The target is a putative transcriptional regulator from Enterobacterales, possibly a single domain of it. The site is a largely helical surface where leucines and alanines lie among charged side chains, and the binder is a nanobody, numbered sequentially along its chain. Every statement about binding here rests on computed structures and interfaces, with nothing measured at the bench.

Target sequence: MVPKRLKAAREAAGLSQEKLAELVGIEGVSLNSRLSNYEVGRNTPSFDFIVRIAKALDYPESYFYTIDDDVAEAILQFHRHKNNAVLNPFYDAQDDARKYKTSLDEAKKMVERLLEFINKSTG

Starting nanobody: QVQLVESGGGLVQAGDSLRLSCAASGRISDFHYSGWFRQAPGKERERVASIYGGTGDTDYADSVKGRFTISRDNAKRTLYLQMNTLKPEDTAVYYCAALERRSGEYWGQGTQVTVSS

A model of the two together, with the target as the first chain:
Amino acid sequence: MVPKRLKAAREAAGLSQEKLAELVGIEGVSLNSRLSNYEVGRNTPSFDFIVRIAKALDYPESYFYTIDDDVAEAILQFHRHKNNAVLNPFYDAQDDARKYKTSLDEAKKMVERLLEFINKSTG
Amino acid sequence: QVQLVESGGGLVQAGDSLRLSCAASGRISDFHYSGWFRQAPGKERERVASIYGGTGDTDYADSVKGRFTISRDNAKRTLYLQMNTLKPEDTAVYYCAALERRSGEYWGQGTQVTVSS
């Protein structure tokens, strides 16, 4: 496991070590120190632990085992795209419609700004 | 902006069943993690069950495996916990929680479940 990946994923989710341990059901005393030791590379977590973390944070398991930063990021981006409406049976179609409307509104604004620029440049 | 509200708690007897609900209100969010947690008097809060948005996979604490079932209704934006074969040890305040990638974690205020002998 690549320790900086665990730290990066936890921090990107805005979670303390203690909060992440709680959410994934890590039991026992010294929960913070167990996660801290994983993040600094002092101890190596089990694969089952990484699978729980990956599921909870919505990360692919392979991200935590990829040394190359660019490849790790590419793996994460591919994972994010595969969780669209076609691949997720729990997807709320109304939420998707709102996201598409927002994206269309932004695209419309960009087109309007480009048209303004073109008109100023030709006028 | 998002609020989670638990319901369905109460006083029941050992062996009974109870179903908890957690409704999300406010602006729509894409939760990739949802779970039920409980805190008994004088104890640390513990995870009871989790459901993952991407896969639909579930995970349970050993103490509730085979008795409790977590489920989700996306159309109603509601998380459920079906609790069967309740024991006095299940007495606690039950909380729902969810993670959203952009906004972080949300927690409900809790609902009391009391299981008498």
């Amino acid at each position: 496991m690549v320790p900086k990946r665990l730290k990066a994923a936890r921090e990107a989710a805005g979670l303390s070590q203690e909060k992440l341990a709680e959410l994934v059901g890590i039991e026992g005393v010294s929960l913070n120190s167990r996660l801290s030791n994983y993040e600094v590379g002092r101890n190596t977590p089990s694969f089952d632990f990484i699978v729980r973390i990956a599921k909870a944070l919505d990360y692919p398991e392979s991200y935590f085992y990829t040394i190359d930063d660019d490849v790790a990021e590419a793996i994460l981006q591919f994972h994010r795209h595969k969780n669209n409406a076609v691949l997720n049976p729990f997807y709320d179609a109304q939420d998707d419609a709102r996201k598409y409307k927002t994206s269309l509104d932004e695209a419309k604004k960009m087109v309007e700004r480009l048209l303004e620029f073109i008109n100023k440049s030709t006028g | 902006q998002v609020q989670l509200v638990e319901s369905g708690g109460g006083l029941v007897q050992a062996g009974d069943s109870l179903r908890l609900s957690c409704a999300a209100s406010g602006r729509i969010s894409d939760f990739h993690y949802s779970g039920w947690f409980r805190q008994a008097p004088g104890k640390e809060r513990e995870r009871v069950a989790s459901i993952y948005g991407g896969t639909g996979d579930t995970d349970y604490a050993d103490s509730v495996k085979g008795r409790f079932t977590i489920s989700r209704d996306n159309a109603k934006r509601t998380l459920y916990l079906q609790m069967n074969t309740l024991k006095p040890e299940d007495t606690a305040v039950y909380y729902c929680a969810a993670l959203e990638r952009r906004s972080g974690e949300y927690w409900g205020q809790g609902t009391q479940v009391t299981v008498s002998s």

In the starting model, the nanobody's Y33, F37 and W107 gather around target L23, while L99 in CDR3 lies against target L15. Salt bridges surround this hydrophobic patch, joining binder R45, D57 and R101 to target E22, K55 and D58, respectively. Each mutant is built on the running best and compared with it. Changes always refer to the nanobody.

The first mutant combines S29->N, Y52->F, D57->S and G104->S. In CDR2, Y52 packs against target K55 and A56, and D57 pairs with that lysine; G104 grazes target A13, and S29 has no regular partner. Predicted binding is much weaker, and the complex cannot be modelled with confidence. Losing the salt bridge is a plausible cause, though the other changes may contribute.

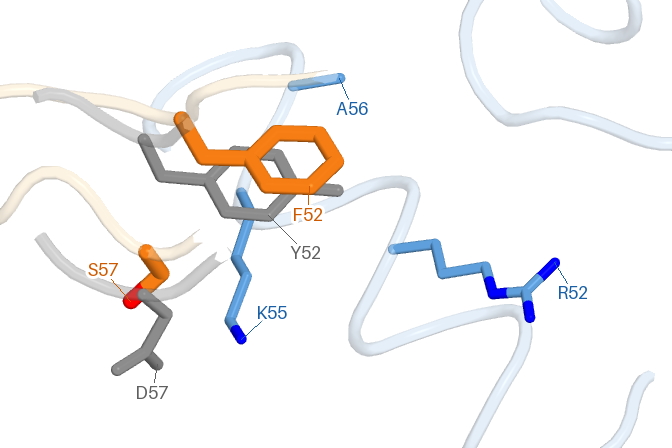
Y52->F and D57->S beside target R52, K55 and A56, with old side chains gray, new ones orange and target residues blue. Each close-up shows one of several predicted models, with close polar atoms joined by dashes; the text counts only contacts that most of the models share.

Next, I28->A trims a CDR1 residue with no lasting target contact, and S50->Y enlarges a CDR2 serine that just reaches target L23. The pair is strongly disfavored by the calculation. No reliable pose emerges, but a tyrosine may be too bulky for the space beside L23.

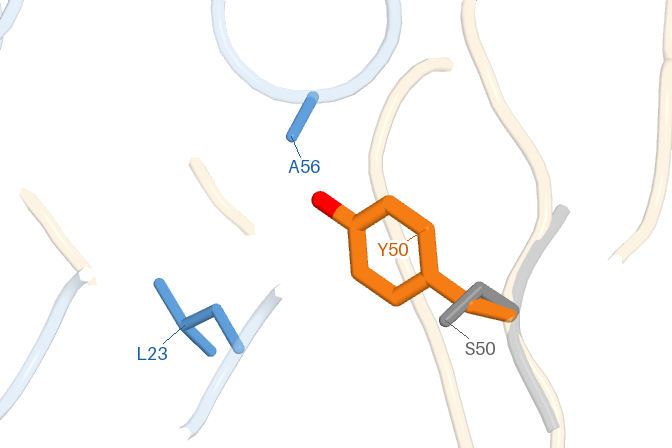
S50->Y near target L23 and A56, with the mutant laid onto the earlier pose.

I28->L comes with three CDR3 changes, L99->I, R102->G and E105->D. Of the old residues, L99 rests on target L15 and E105 on target K19, while I28 and R102 have no steady partners. Predicted affinity is higher, and this becomes the running best. I99 now packs on target L23 and A56, D105 meets both L15 and K19, and G102 lies lightly against A12 and A13. Binder G104 also gains a main-chain hydrogen bond with target A13. The loop seems to fit more closely, perhaps helped by the flexible glycine.

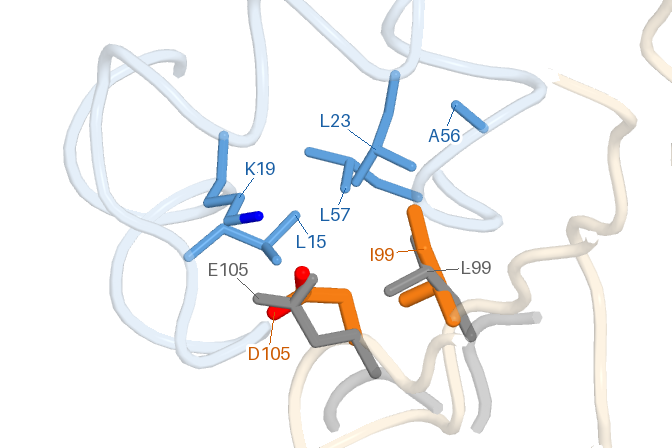
L99->I and E105->D among target L15, K19, L23, A56 and L57.

Y33->N, S50->T and A97->P all fall around target L23. Y33, in CDR1, hydrogen-bonds to its backbone and packs on both it and target A56, whereas S50 and A97 only brush it. The set is predicted to impair binding severely, leaving no trustworthy pose. Asparagine offers little to a hydrophobic patch, and proline could distort the base of CDR3.

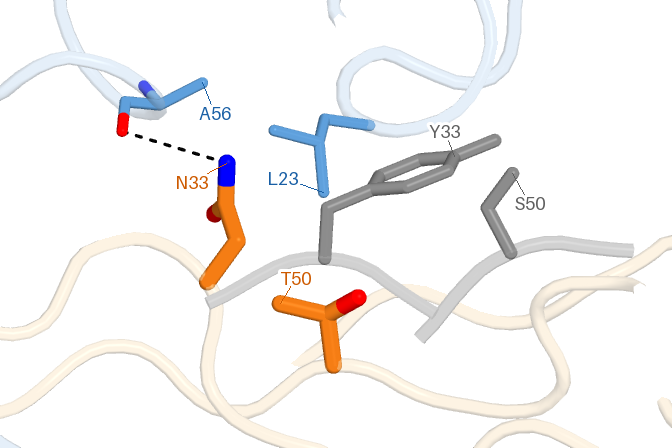
Y33->N and S50->T next to target L23 and A56.

Y33->V replaces the same ring with a small hydrophobic group, while G102->W puts a large one where glycine skims target A12 and A13. Predicted affinity is far lower, and the binder's placement becomes uncertain. Valine may leave a gap over target L23, or tryptophan may disrupt the CDR3 turn.

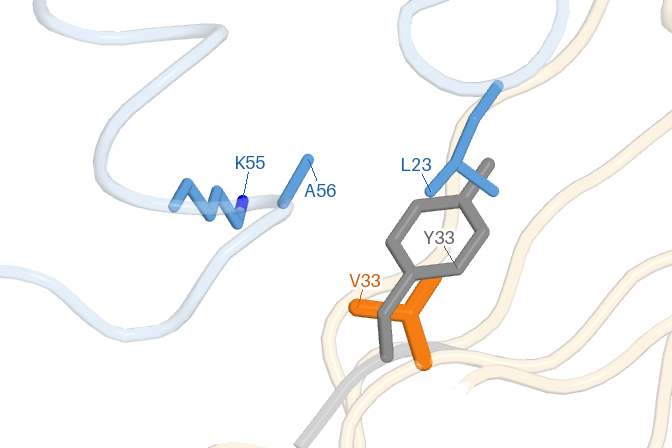
Y33->V with target L23, K55 and A56.

Y33->L offers a longer aliphatic side chain in place of the tyrosine on target L23 and A56, together with S103->R at a light contact with target A13. This is computed to be highly unfavorable. L33 keeps A56 but loses both the packing and the hydrogen bond with L23, and R103 does no more than the serine did. Hydrophobicity alone appears insufficient at position 33.

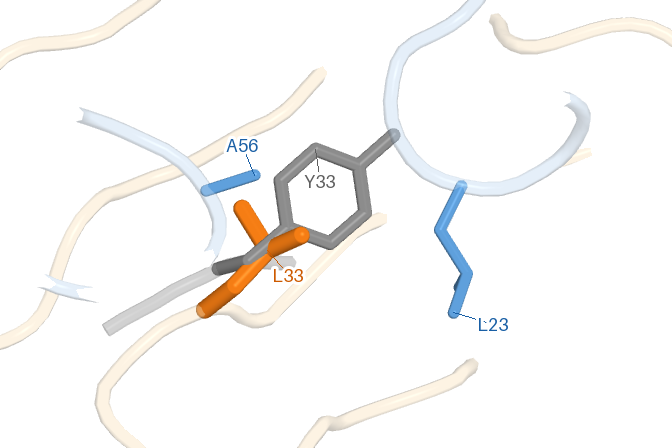
Y33->L beside target L23 and A56.

Another mutant carries Y52->T, D59->E, I99->F and R101->K. Y52 covers target K55 and A56, D59 pairs with target R52, I99 sits on target L23 and A56, and R101 bridges to target D58 while lying against R80. The calculation disfavors it heavily and gives no dependable pose. The charges are conserved, but their reach changes along with two packing residues, so the cause cannot be assigned.

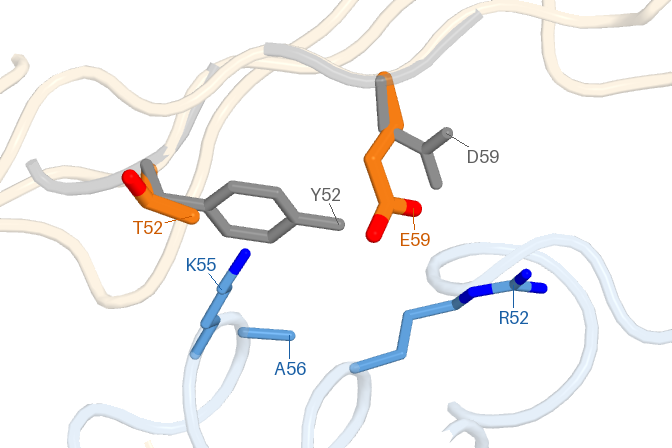
Y52->T and D59->E near target R52, K55 and A56, with the mutant superposed on the earlier pose.

H32->T and Y33->F alter neighboring CDR1 residues, and E100->I removes a CDR3 charge with no steady partner. At this point H32 packs on target D58, and Y33 still has its hydrogen bond to target L23. Predicted binding is stronger, so all three are carried forward. T32 hydrogen-bonds to the backbone of target A56 and packs on L57 and D58. F33 keeps the packing on L23 and A56 without the hydroxyl, suggesting that the ring is what matters. I100 just reaches target A13, and binder I99 trades target A56 for L15.

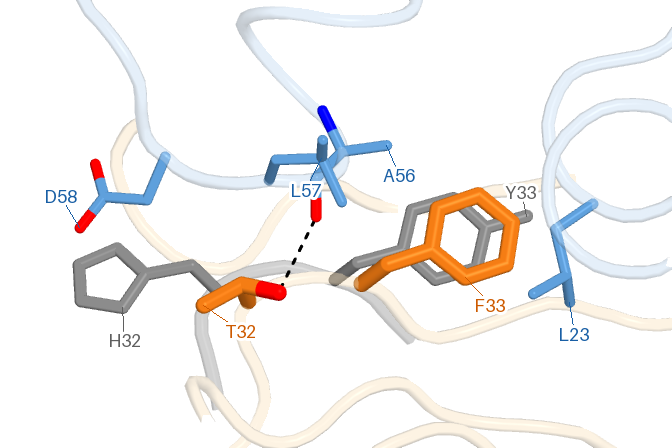
H32->T and Y33->F against target L23, A56, L57 and D58.

A97->I and D105->Y add bulk at either end of CDR3, where A97 grazes target L23 and D105 lies on target L15 and K19. Predicted affinity drops sharply, with no convincing pose. Crowding is a reasonable guess, as is the loss of an acid near the lysine.

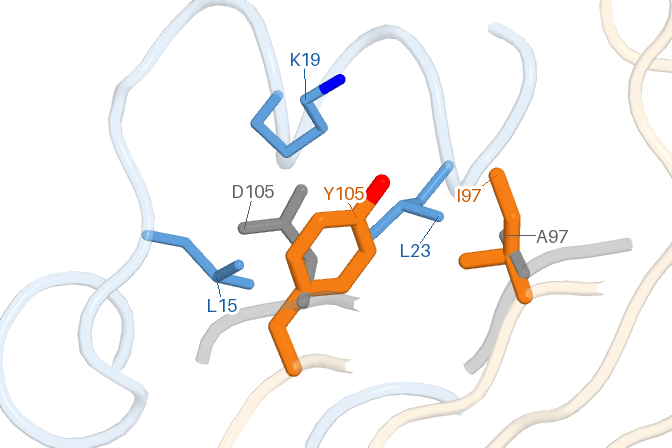
D105->Y and A97->I near target L15, K19 and L23.

F31->L in CDR1 and G53->I in CDR2 change residues that have no consistent contact with the target. The pair is predicted to improve binding and becomes the running best. L31 packs on target F90, and I53 brushes the neighboring L87, N88 and P89. Binder L28 now also meets F90, and binder R27 forms a salt bridge with target D95, albeit close to the like charge of R98. The gain probably comes from extending the interface onto this further patch, though neither change is tested alone.

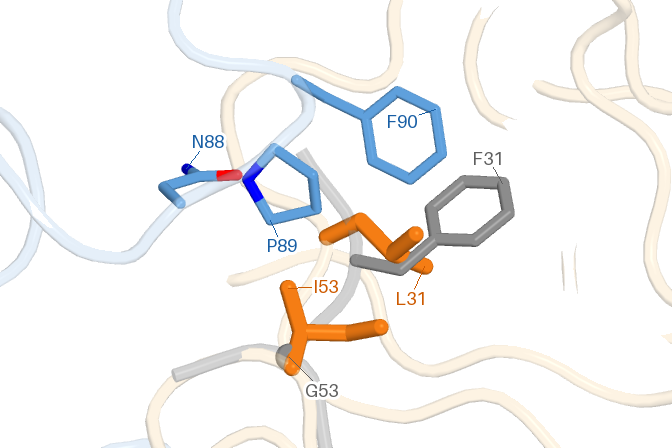
G53->I and F31->L by target N88, P89 and F90, with the old binder laid onto the new pose.

Y52->E, I53->G and G54->Y rework CDR2, accompanied by R101->H. Y52 lies on target K55 and A56, I53 and G54 make glancing contacts around target L87, and R101 pairs with target D58. Predicted binding is far weaker. There are new contacts: G53 hydrogen-bonds to the main chain of target K55, and Y54 packs on target H79, K82, N83 and L87, with hydrogen bonds to D58 and K82. However, E52 loses A56, H101 leaves D58 for A12, and framework R47 and N74 lose target G25 and F90. The additions apparently cannot compensate for those losses.

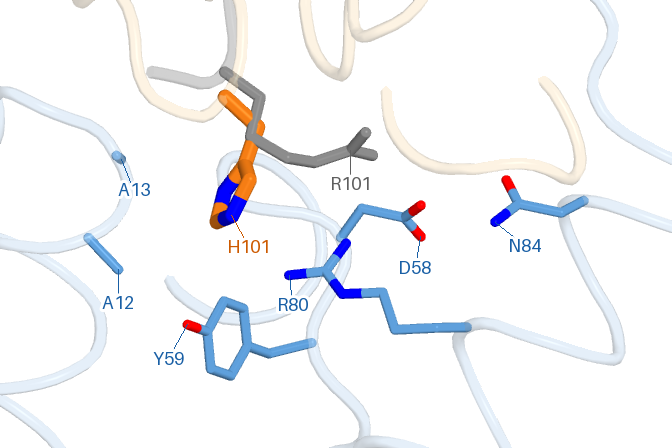
R101->H with target A12, A13, D58 and R80.

S29->N is now paired with I99->F. In the running best, S29 hydrogen-bonds to target D95 and, through its backbone, to N88, while I99 nestles among target L15, L23 and L57. The result is computed to be very unfavorable. N29 keeps N88 and exchanges D95 for contacts with Y91, D92 and D96. F99 gives up L23 for A13, and binder G102 and G104 lose their main-chain hydrogen bonds to target A12 and A13. The larger ring may be pushing CDR3 off the target.

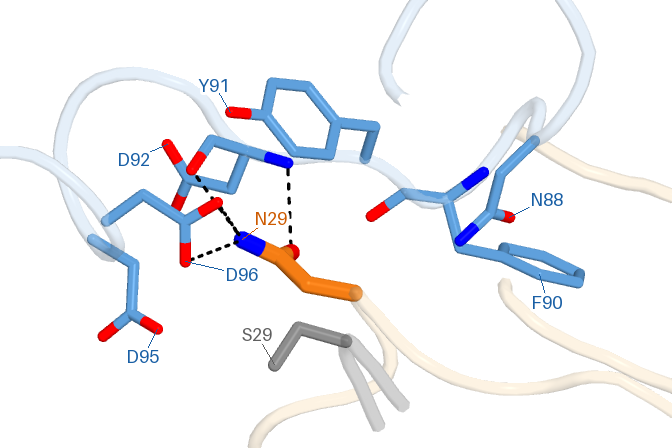
S29->N among target N88, Y91, D92, D95 and D96.

S29->N appears again with D57->G, I100->R and D105->T. Besides the serine's link to target D95, these affect D57's bridge to target K55, I100's light touch on A13, and D105's packing on L15, K19 and L23. Predicted affinity is much lower, and the pose is unresolved. Removing two acids and adding an arginine may suit the nearby target lysines poorly.

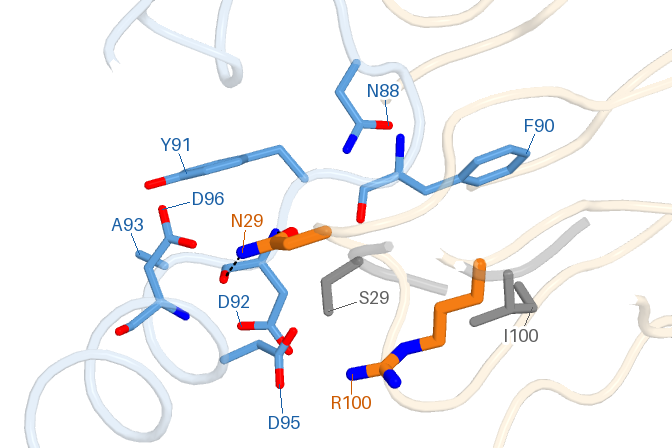
S29->N and I100->R, with target N88, F90, D92, D95 and D96.

I99->L and D105->E restore two starting residues, where I99 contacts target L15, L23 and L57, and D105 contacts L15, K19 and L23. The reversal is disfavored by the calculation, though less heavily than the previous mutant. L99 no longer reaches L57, and E105 loses L23. Since charge and hydrophobicity are preserved, side-chain shape is the likely explanation.

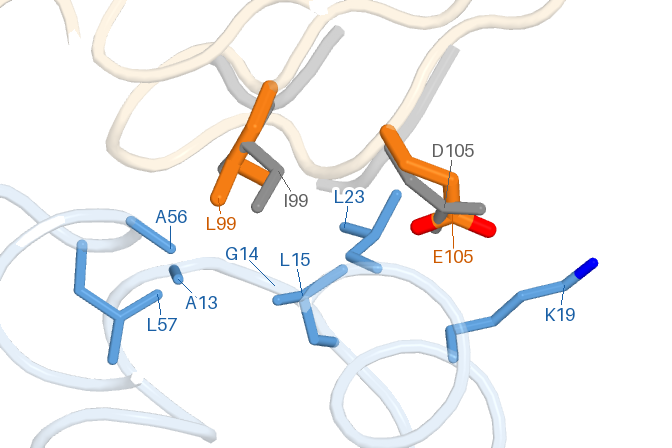
I99->L and D105->E against target L15, K19, L23 and L57.

Y52->F, D57->I, I99->Y and R101->N together alter the tyrosine on target K55 and A56, the isoleucine among the target leucines, and the salt bridges to target K55 and D58. They are predicted to impair binding greatly, and no credible pose remains. Losing both charge pairs could suffice, even without a ring at position 99.

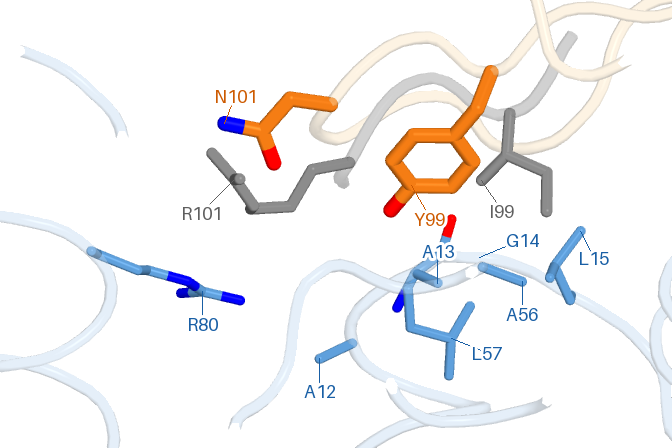
R101->N and I99->Y near target L15, A56, L57 and R80, with the mutant laid onto the earlier pose.

I100->V, S103->T and G104->S are conservative changes beside target A13, which I100 and S103 graze and G104 binds backbone to backbone. Predicted binding is weaker. S104 keeps the hydrogen bond, V100 still skims A13, and T103 lightly touches target A12 through G14, so the contacts do not explain the decline.

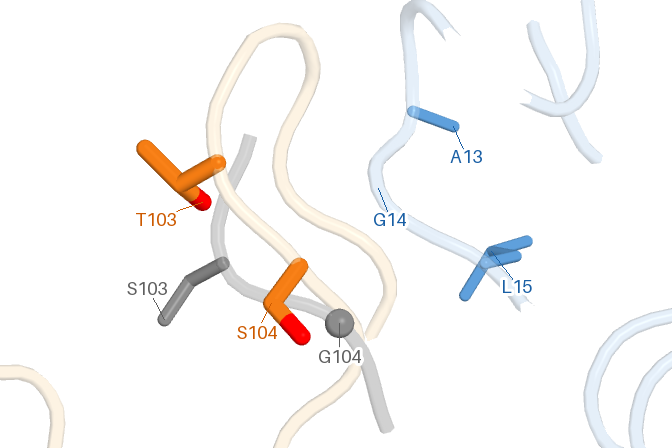
G104->S and S103->T alongside target A13, G14 and L15.

T32->V, D57->S and D105->S affect, in turn, the hydrogen bond to target A56, the bridge to target K55, and the packing on target L15, K19 and L23. Predicted affinity falls a long way. V32 still packs on target L57 and D58 but has no hydroxyl for A56, and both serines make only faint contact with the old partners. Each loss probably contributes.

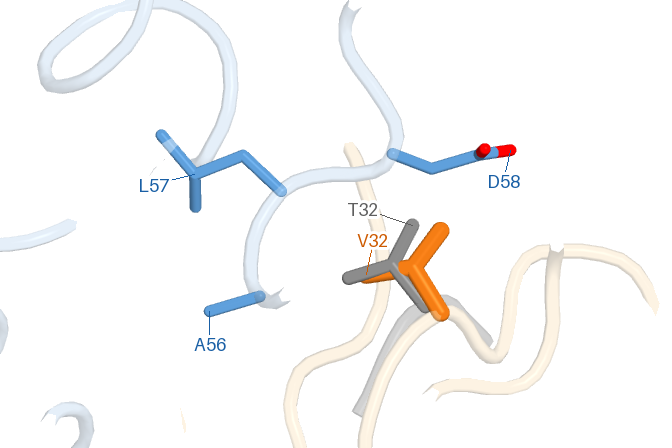
T32->V beside target A56, L57 and D58.

T32->S and F33->I are combined with I99->F and I100->T. T32 holds the backbone of target A56, F33 and I99 share target L23, and I100 lies at the edge of target A13. The calculation strongly disfavors this mutant and cannot place it reliably. Moving the ring from position 33 to 99 likely spoils the fit over the leucines.

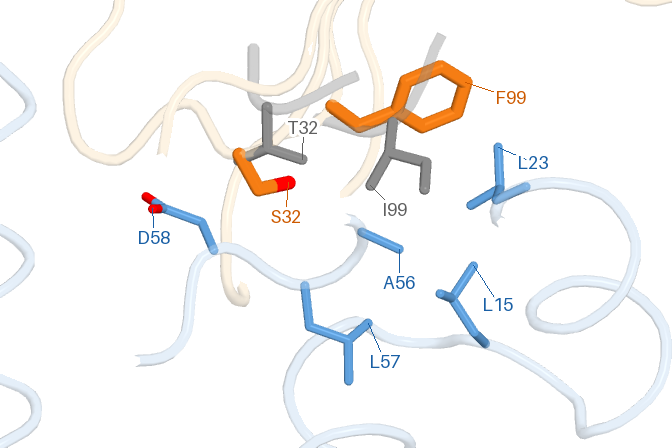
T32->S and I99->F among target L15, L23, A56, L57 and D58.

T32->Y and D57->Y put tyrosines in place of the threonine bonded to target A56 and the aspartate paired with target K55. Predicted binding is much weaker, with no well-defined complex. The salt bridge cannot survive, and a ring may not fit against target L57 and D58.

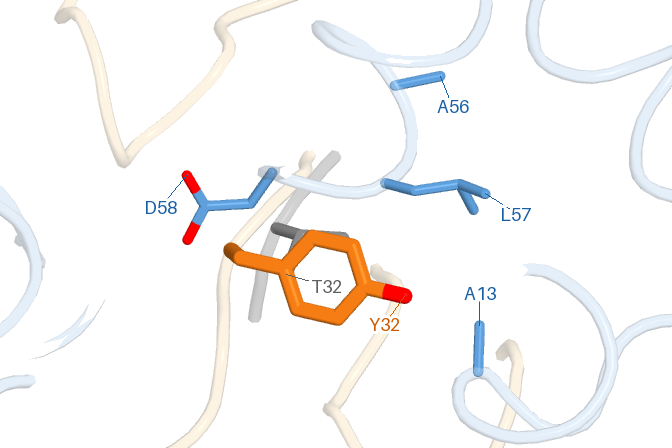
T32->Y near target A13, A56, L57 and D58.

The best design overall is therefore the one completed by F31->L and G53->I, which also carries I28->L, H32->T, Y33->F, L99->I, E100->I, R102->G and E105->D. Its interface is modelled confidently, and its predicted binding is far stronger than that of the start.

Final nanobody: QVQLVESGGGLVQAGDSLRLSCAASGRLSDLTFSGWFRQAPGKERERVASIYIGTGDTDYADSVKGRFTISRDNAKRTLYLQMNTLKPEDTAVYYCAAIIRGSGDYWGQGTQVTVSS

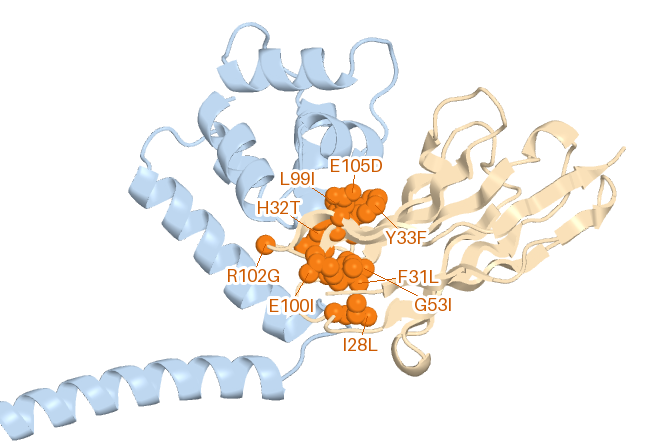
The whole final complex, with the target pale blue, the nanobody pale orange and side chains that differ from the start as orange spheres.

Because the changes come in groups, the preferences at single positions remain inferences. What the predictions favor is a close hydrophobic fit over target L15, L23, A56 and L57: an aromatic ring at binder position 33 and isoleucine at 99, supported by framework F37 and W107, with Y52 covering target K55 and A56. Around that core they favor threonine at 32 for the backbone of target A56, a short acid at 105 beside target K19, and the salt bridges from binder D57 and R101 to target K55 and D58. Binder R45 retains its bridge to target E22 but is never varied.

At the edges, glycines at 102 and 104 suit main-chain bonding to target A12 and A13, leucines at 28 and 31 cover target F90, and binder R27 and S29 engage target D95. The predictions argue against a non-aromatic residue at 33, rings at 32, 99 or 105, extra bulk at 50, 97 or 102, and giving up the charge at 57 or 101, even in exchange for new contacts elsewhere.